# Shaping a minibinder for ClpS

The target is the ATP-dependent Clp protease adapter protein ClpS from Helicobacter hepaticus.

Target sequence: MAHTAFETSLDTLLEEPKMYRVLLLNDDWTAMDFVARILMEVFDKTSDEATAITLKIHNDGKGVCGIYTYDIAELKMQIVSQMAKQHGYPLRVITEEMP

Starting binder: SSSRFSSSDPAIVLAEQIAELLELIAAILESGDTSPKAKRDIEKWAGFIVFVSEALVEEMRRQAERRRQ

In silico complex, binder last:
């Protein structure tokens, strides 16, 4: 096997920057301090940022947690879903491709 | 958007969030809404006030420690 396979990977240097926003959806059952903790622990928000986003989710029905590449957004969604399941919360997380 | 000019002092932001939560509770109480959803909202906001209050105290301690360094 020749080493030419790595030479044909030039298009990895031209990585397209498709970005996705991760959103948390409001529900009537998930504790707001749990949401704020997720925002701090998974999405690297400060406490004041997390409280503002938590209130936005409650008031508007949804709120943006962060903007990431596809693989990172998917990983963060998995982490949030597992945390919610472990705590018995119906918290939903979704992604949307940025325009 | 209006309060960002203040360098976004985290303690002030947390205190303002407590005030907003209290206003939300007061609005439901003033409306007379006793539905199950209104009750859940009040309970969620009250619990969150406890959380934000603890975060505020911790932030104030952090700021005091930084000023000593």
């Amino acid at each position: 096997m020749a080493h030419t396979a790595f030479e044909t990977s030039l298009d990895t240097l031209l990585e397209e920057p498709k970005m996705y926003r991760v959103l948390l959806l409001n529900d009537d059952w998930t504790a707001m301090d749990f949401v704020a903790r997720i925002l701090m622990e998974v999405f690297d928000k400060t406490s004041d940022e997390a409280t503002a986003i938590t209130l936005k989710i409650h008031n508007d029905g949804k709120g943006v947690c962060g903007i990431y590449t596809y693989d990172i957004a998917e990983l963060k969604m998995q982490i949030v879903s597992q945390m919610a399941k472990q705590h018995g919360y119906p918290l939903r997380v979704i992604t949307e491709e940025m325009p | 958007s209006s309060s960002r000019f203040s360098s976004s002092d985290p303690a002030i932001v947390l205190a303002e969030q407590i005030a907003e939560l209290l206003e939300l509770i007061a609005a439901i109480l003033e409306s007379g809404d006793t539905s199950p959803k209104a009750k859940r909202d009040i309970e969620k906001w009250a619990g969150f006030i406890v959380f934000v209050s603890e975060a505020l105290v911790e932030e104030m301690r952090r700021q005091a420690e930084r000023r000593r360094q």

Every structure and effect on binding described here comes from computational prediction rather than a laboratory test.

## Around the target's Asp48 and His58

The first step is p.Leu14His/p.Asp41Glu/p.Trp45Leu. On binder helix 1, Leu14 rests against the target's Asp48 and Thr51. On helix 2, Asp41 sits near target Asp28, while Trp45 touches target Met32 and hydrogen-bonds to His58. The variant is predicted to bind far more strongly and becomes the incumbent, the design that further mutations build on.

His14 hydrogen-bonds to target Ser47, Glu41 takes over the bond to target His58, and Leu45 keeps the tryptophan's packing partners, though binder Arg40 loses its salt bridge to target Asp28. Easing repulsion between neighbouring acids may help, but no mutation is tested alone.

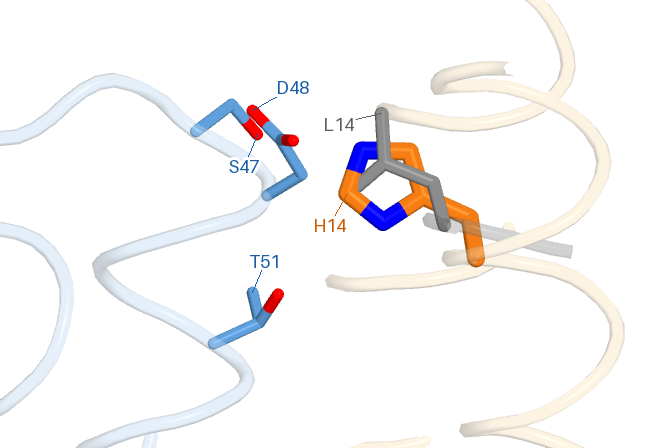
The p.Leu14His site, with the old side chain gray, the new one orange, and target Ser47, Asp48 and Thr51 blue. Only one of the repeated predictions is pictured each time, with dashes for its possible hydrogen bonds; the text follows the consensus of the predictions, so the two can differ.

Next, p.Val13His/p.His14Lys/p.Gln17Tyr changes helix 1. Val13 and His14 touch target Asp48, and Gln17 hydrogen-bonds to that residue's backbone and to target Thr51. Carrying these mutations, the binder is expected to attach about as firmly, so the incumbent stays. Target Asp48 gains a hydrogen bond from His13 and a salt bridge from Lys14, while Tyr17 only packs, against target Thr51, Ala52 and Leu55. Gains and losses may cancel.

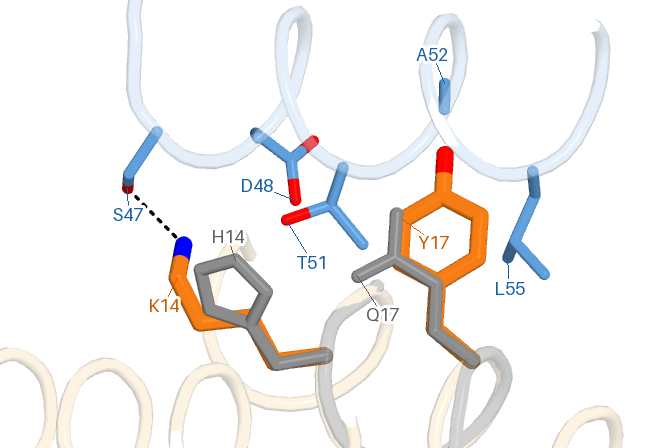
Mutations p.Gln17Tyr/p.His14Lys beside target Ser47, Asp48, Thr51, Ala52 and Leu55.

In p.Glu41Gln/p.Lys44His/p.Ala55Tyr, the old residues respectively bond to the target's His58, bond to its Asp27 backbone and graze its Ser47. If these mutations are introduced, predicted binding weakens. Both hydrogen bonds vanish, which probably outweighs the new packing of His44 on target Trp29 and of Tyr55 on target Met40 and Ser47.

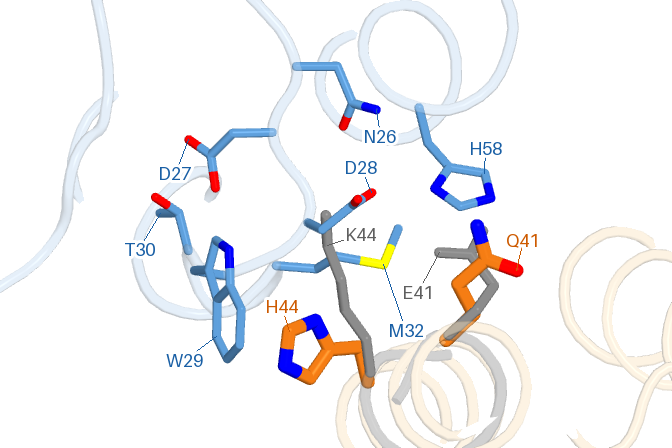
Mutations p.Lys44His/p.Glu41Gln with the target's Asn26 to Thr30 loop, Met32 and His58.

## The helical face around target Thr51

The step p.His14Phe/p.Gln17Ala/p.Leu22Ile/p.Glu43Gly replaces His14 and Gln17, which hydrogen-bond to the target's Ser47, Asp48 and Thr51, plus two residues without lasting contacts. Modelled binding is down against the incumbent. The binder docks differently, with Phe14 against target Gln82, Met83 and Gln86, and Ala17 against target Ile79. Lost polar anchors could contribute, as could a helix-loosening glycine.

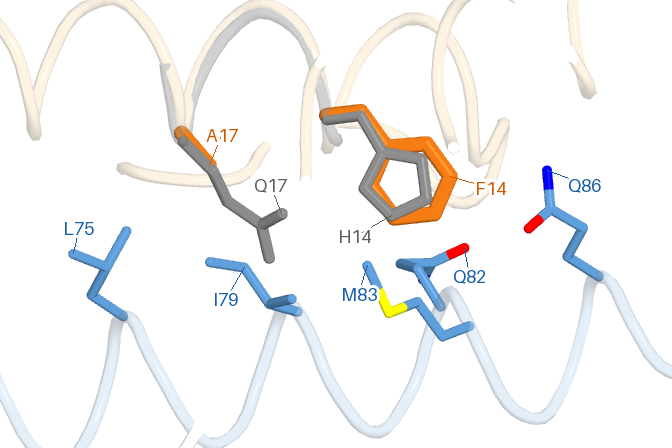
Mutations p.His14Phe/p.Gln17Ala near target Ile79, Gln82, Met83 and Gln86, with the old binder overlaid on the new pose.

With p.Arg40Trp/p.Phe48Leu/p.Phe51Ala, the changes fall on helix 2. Arg40 leans on target Trp29, while Phe48 and Phe51 together cover the target's Met32, Asp33, Ala36, Arg37, Met40, Thr51 and Thr54. The variant is computed to bind far less strongly than the incumbent.

Trp40 adds a hydrogen bond to the backbone of target Asp28, but Leu48 no longer reaches target Asp33 or Ala36, and Ala51 merely brushes Asp33. The smaller side chains probably bury much less surface than the two rings.

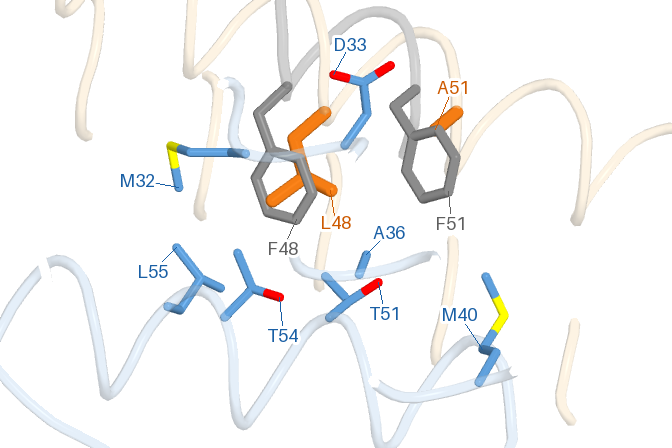
Mutations p.Phe48Leu/p.Phe51Ala facing target Met32, Asp33, Ala36, Met40, Thr51 and Thr54.

Then comes p.His14Leu/p.Pro36Ala/p.Ala55Leu. His14 bonds to target Ser47, Ala55 just reaches that same serine, and Pro36 has no regular partner. With these mutations, the binder is expected to attach far less firmly. It cannot be placed reliably, so contacts do not explain the loss.

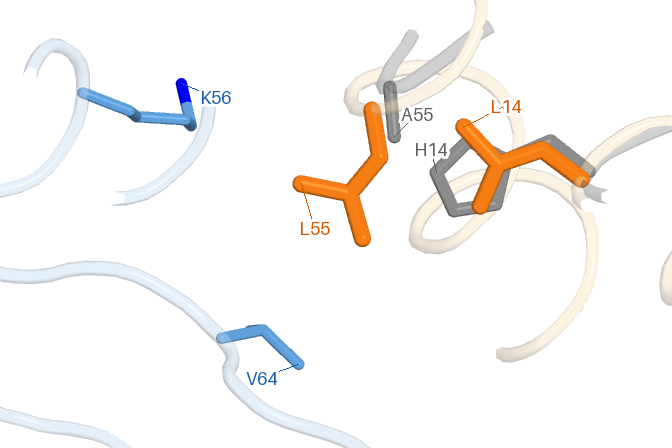
Mutations p.His14Leu/p.Ala55Leu near target Lys56 and Val64, with the old binder overlaid on the new pose.

In p.Ser8Asp/p.Gln17Val/p.Glu20Val, Ser8 lies in a binder loop without steady contact, Gln17 bonds to target Asp48 and Thr51, and Glu20 bonds to target Asn59. If these changes go in, predicted binding weakens sharply. Both valines touch target Leu55, but their side chains cannot hydrogen-bond, and binder Leu21 loses its hold on that leucine. New salt bridges from binder Arg4 to target Asp48 and Glu49 apparently cannot offset the combined losses.

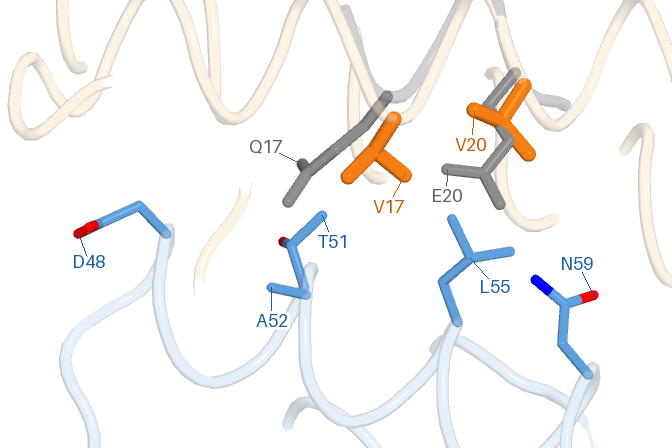
Mutations p.Gln17Val/p.Glu20Val beside target Asp48, Thr51, Leu55 and Asn59.

The step p.Gln17His/p.Phe48Thr/p.Phe51Pro replaces the same glutamine and both rings over target Asp33 and Ala36. Computed binding is far down, and no dependable pose emerges. Losing aromatic packing while putting a proline inside helix 2 is a plausible cause.

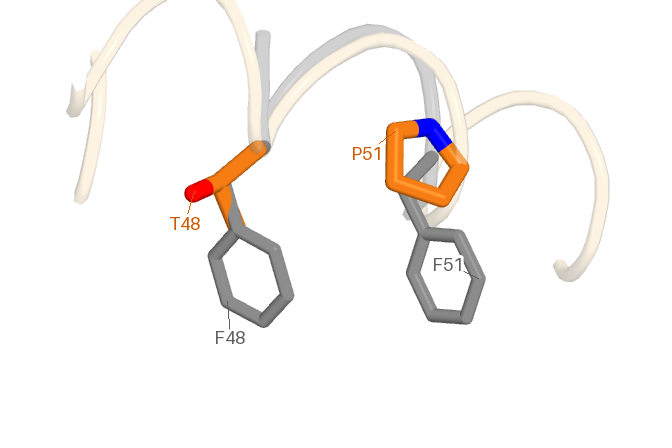
Mutations p.Phe48Thr/p.Phe51Pro, with the old binder overlaid on the new pose.

## The target's Asn26 to Thr30 loop and nearby Met32

Next is p.Gln17Ser/p.Lys44Arg. Gln17 bonds to target Asp48 and Thr51, while Lys44 bonds to the backbone of target Asp27 and lies against Met32. The variant is predicted to bind more strongly and becomes the incumbent.

Arg44 hydrogen-bonds to the target's Asn26 and the backbones of Asp27 and Thr30, and nestles against its Asp28, Trp29 and Met32. Ser17 makes only glancing contact. Arginine's broad, flat tip can donate hydrogen bonds in several directions, which may suit this acidic loop, although the two mutations are not separated.

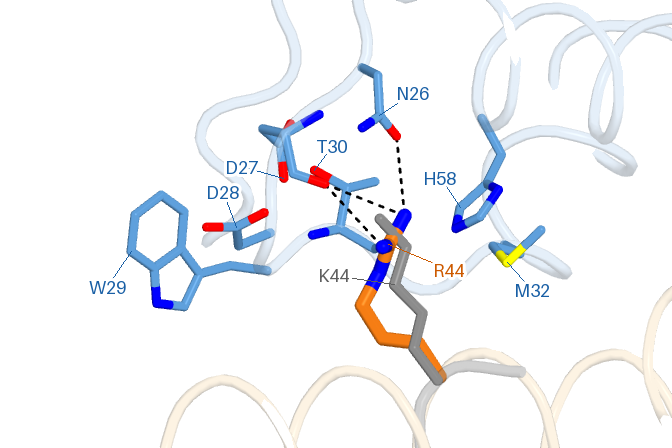
Mutation p.Lys44Arg beside target Asn26, Asp27, Asp28, Trp29, Thr30 and Met32.

In p.His14Tyr/p.Leu45Thr/p.Phe48Leu, His14 starts out bonded to target Ser47, Leu45 touches target Met32 and His58, and Phe48 spans the target patch including Met32 and Thr54. Carrying this set, the binder is expected to attach far less firmly. It shifts position, with Tyr14 bonding to target Gln86, Leu48 meeting target Val42, and Thr45 left without a partner. Reduced hydrophobic packing may make the original site less attractive.

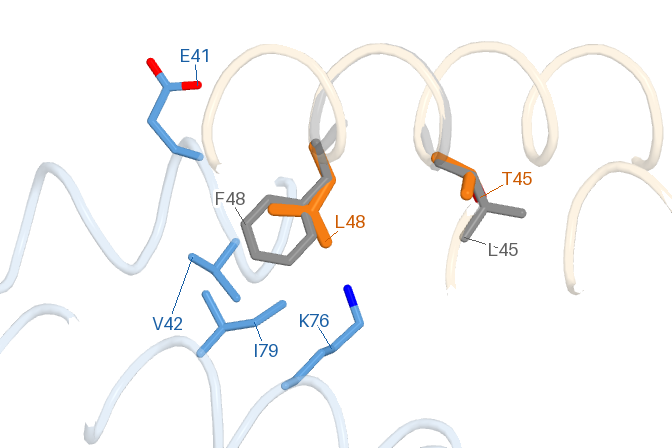
Mutations p.Phe48Leu/p.Leu45Thr near target Glu41, Val42, Lys76 and Ile79, with the old binder overlaid on the new pose.

## Across the site, from target Ser47 to Asp28 and His58

The step p.His14Leu/p.Ile28Ser/p.Leu45Met/p.Ala55Gln alters both binder neighbours of target Ser47, His14 and Ala55. It also replaces Leu45, which lies on target Met32 and His58, and Ile28, which has no stable contact. With these mutations introduced, predicted binding improves, and this design becomes the incumbent.

Leu14 rests on target Asp48 and Thr51 again, and Gln55 settles against target Ser47. Met45 only skims its partners, and Arg44 loses its bond to target Asn26. A longer polar residue at binder position 55 may suit the serine, but the contacts do not clearly account for the gain.

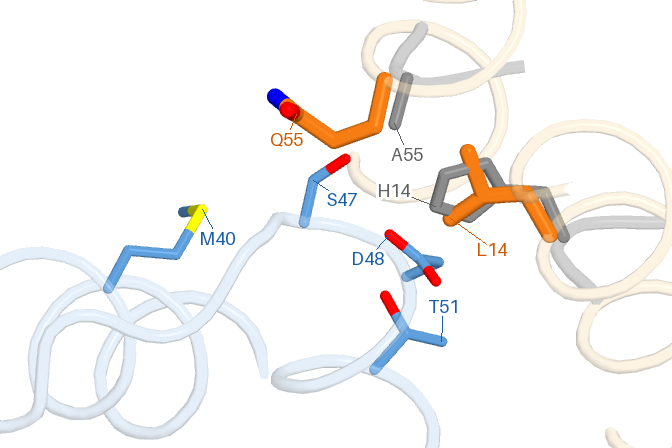
Mutations p.His14Leu/p.Ala55Gln beside target Met40, Ser47, Asp48 and Thr51.

With p.Lys37Tyr/p.Phe48Trp, the binder swaps out a lysine salt-bridged to target Asp28 and the ring covering target Met32, Ala36 and Thr54. Modelled binding is far down against the incumbent. The placement is uncertain, but tryptophan may be too bulky here, and the missing charge could also matter.

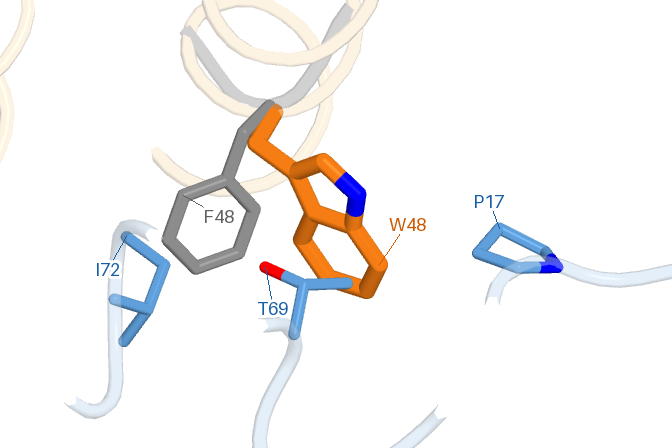
Mutation p.Phe48Trp near target Pro17, Thr69 and Ile72, with the old binder overlaid on the new pose.

In p.Ser17Ala/p.Glu41Asp/p.Met45Trp/p.Gln55Ala, the outgoing Glu41 bonds to target His58, Gln55 touches target Ser47, and Ser17 and Met45 make faint contacts. The variant is computed to bind far less strongly, with no trustworthy pose. The shorter aspartate might fall short of His58, though the starting design docks with Asp41, Trp45 and Ala55, so context probably matters.

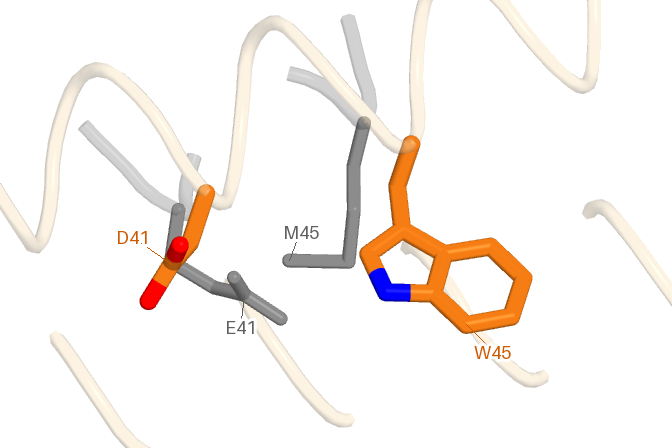
Mutations p.Glu41Asp/p.Met45Trp, with the old binder overlaid on the new pose.

The step p.Leu24Gln/p.Met45Leu/p.Gln55Leu changes Leu24, which grazes target His58 and Asn59, Met45, which grazes target Met32 and His58, and Gln55 on target Ser47. So altered, the binder is expected to attach far less firmly, and its position is unresolved. An earlier incumbent accommodates Leu45, so suspicion leans toward the other two mutations.

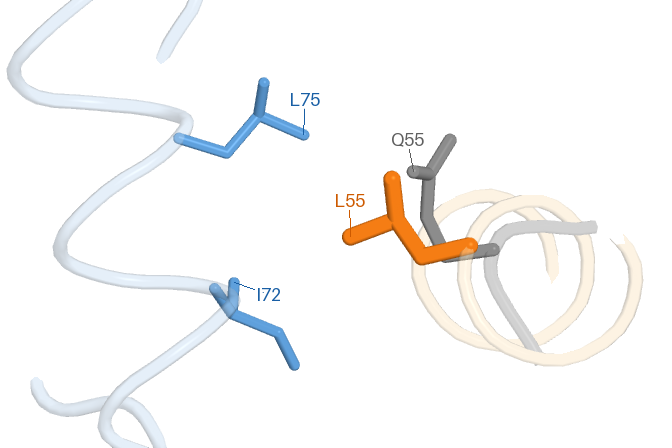
Mutation p.Gln55Leu near target Ile72 and Leu75, with the old binder overlaid on the new pose.

## The whole interface

The best design carries p.Gln17Ser/p.Ile28Ser/p.Asp41Glu/p.Lys44Arg/p.Trp45Met/p.Ala55Gln. It is predicted to bind far more strongly than the starting binder, with a confidently modelled interface.

Its sequence: SSSRFSSSDPAIVLAESIAELLELIAASLESGDTSPKAKREIERMAGFIVFVSEQLVEEMRRQAERRRQ

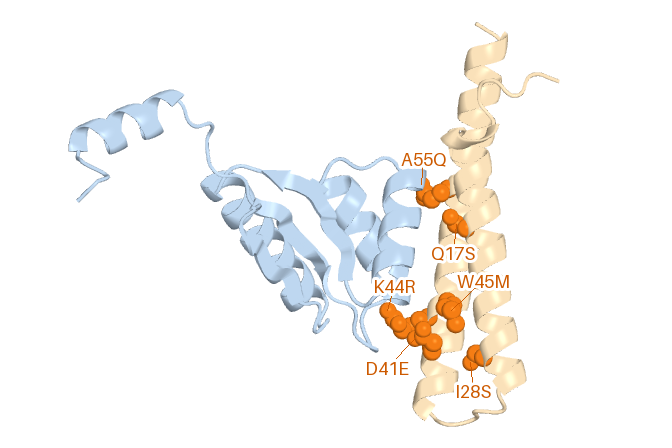
The final complex, with the target pale blue, the binder pale orange, and side chains that differ from the start as orange spheres.

The predictions favor a core of binder Phe48 and Phe51 over the target's helical face, supported by Val52 on target Thr51. At the target's acidic loop they favor positive side chains, with Lys37 pairing with Asp28 and Arg44 bonding to the loop backbone. Binder Glu41 and Glu20 supply long hydrogen-bond acceptors for target His58 and Asn59, Leu21 packs against target Leu55, and polar Gln55 meets target Ser47.

There is more latitude elsewhere on the binder: incumbents have leucine or histidine at position 14, glutamine or serine at 17, and leucine or methionine at 45. The predictions argue against resizing Phe48, removing the Phe51 ring, stripping the polar contacts of positions 20, 37, 41 and 44, or placing leucine at 55. Each warning rests on mutations made in combination, so none establishes the cost of a single change.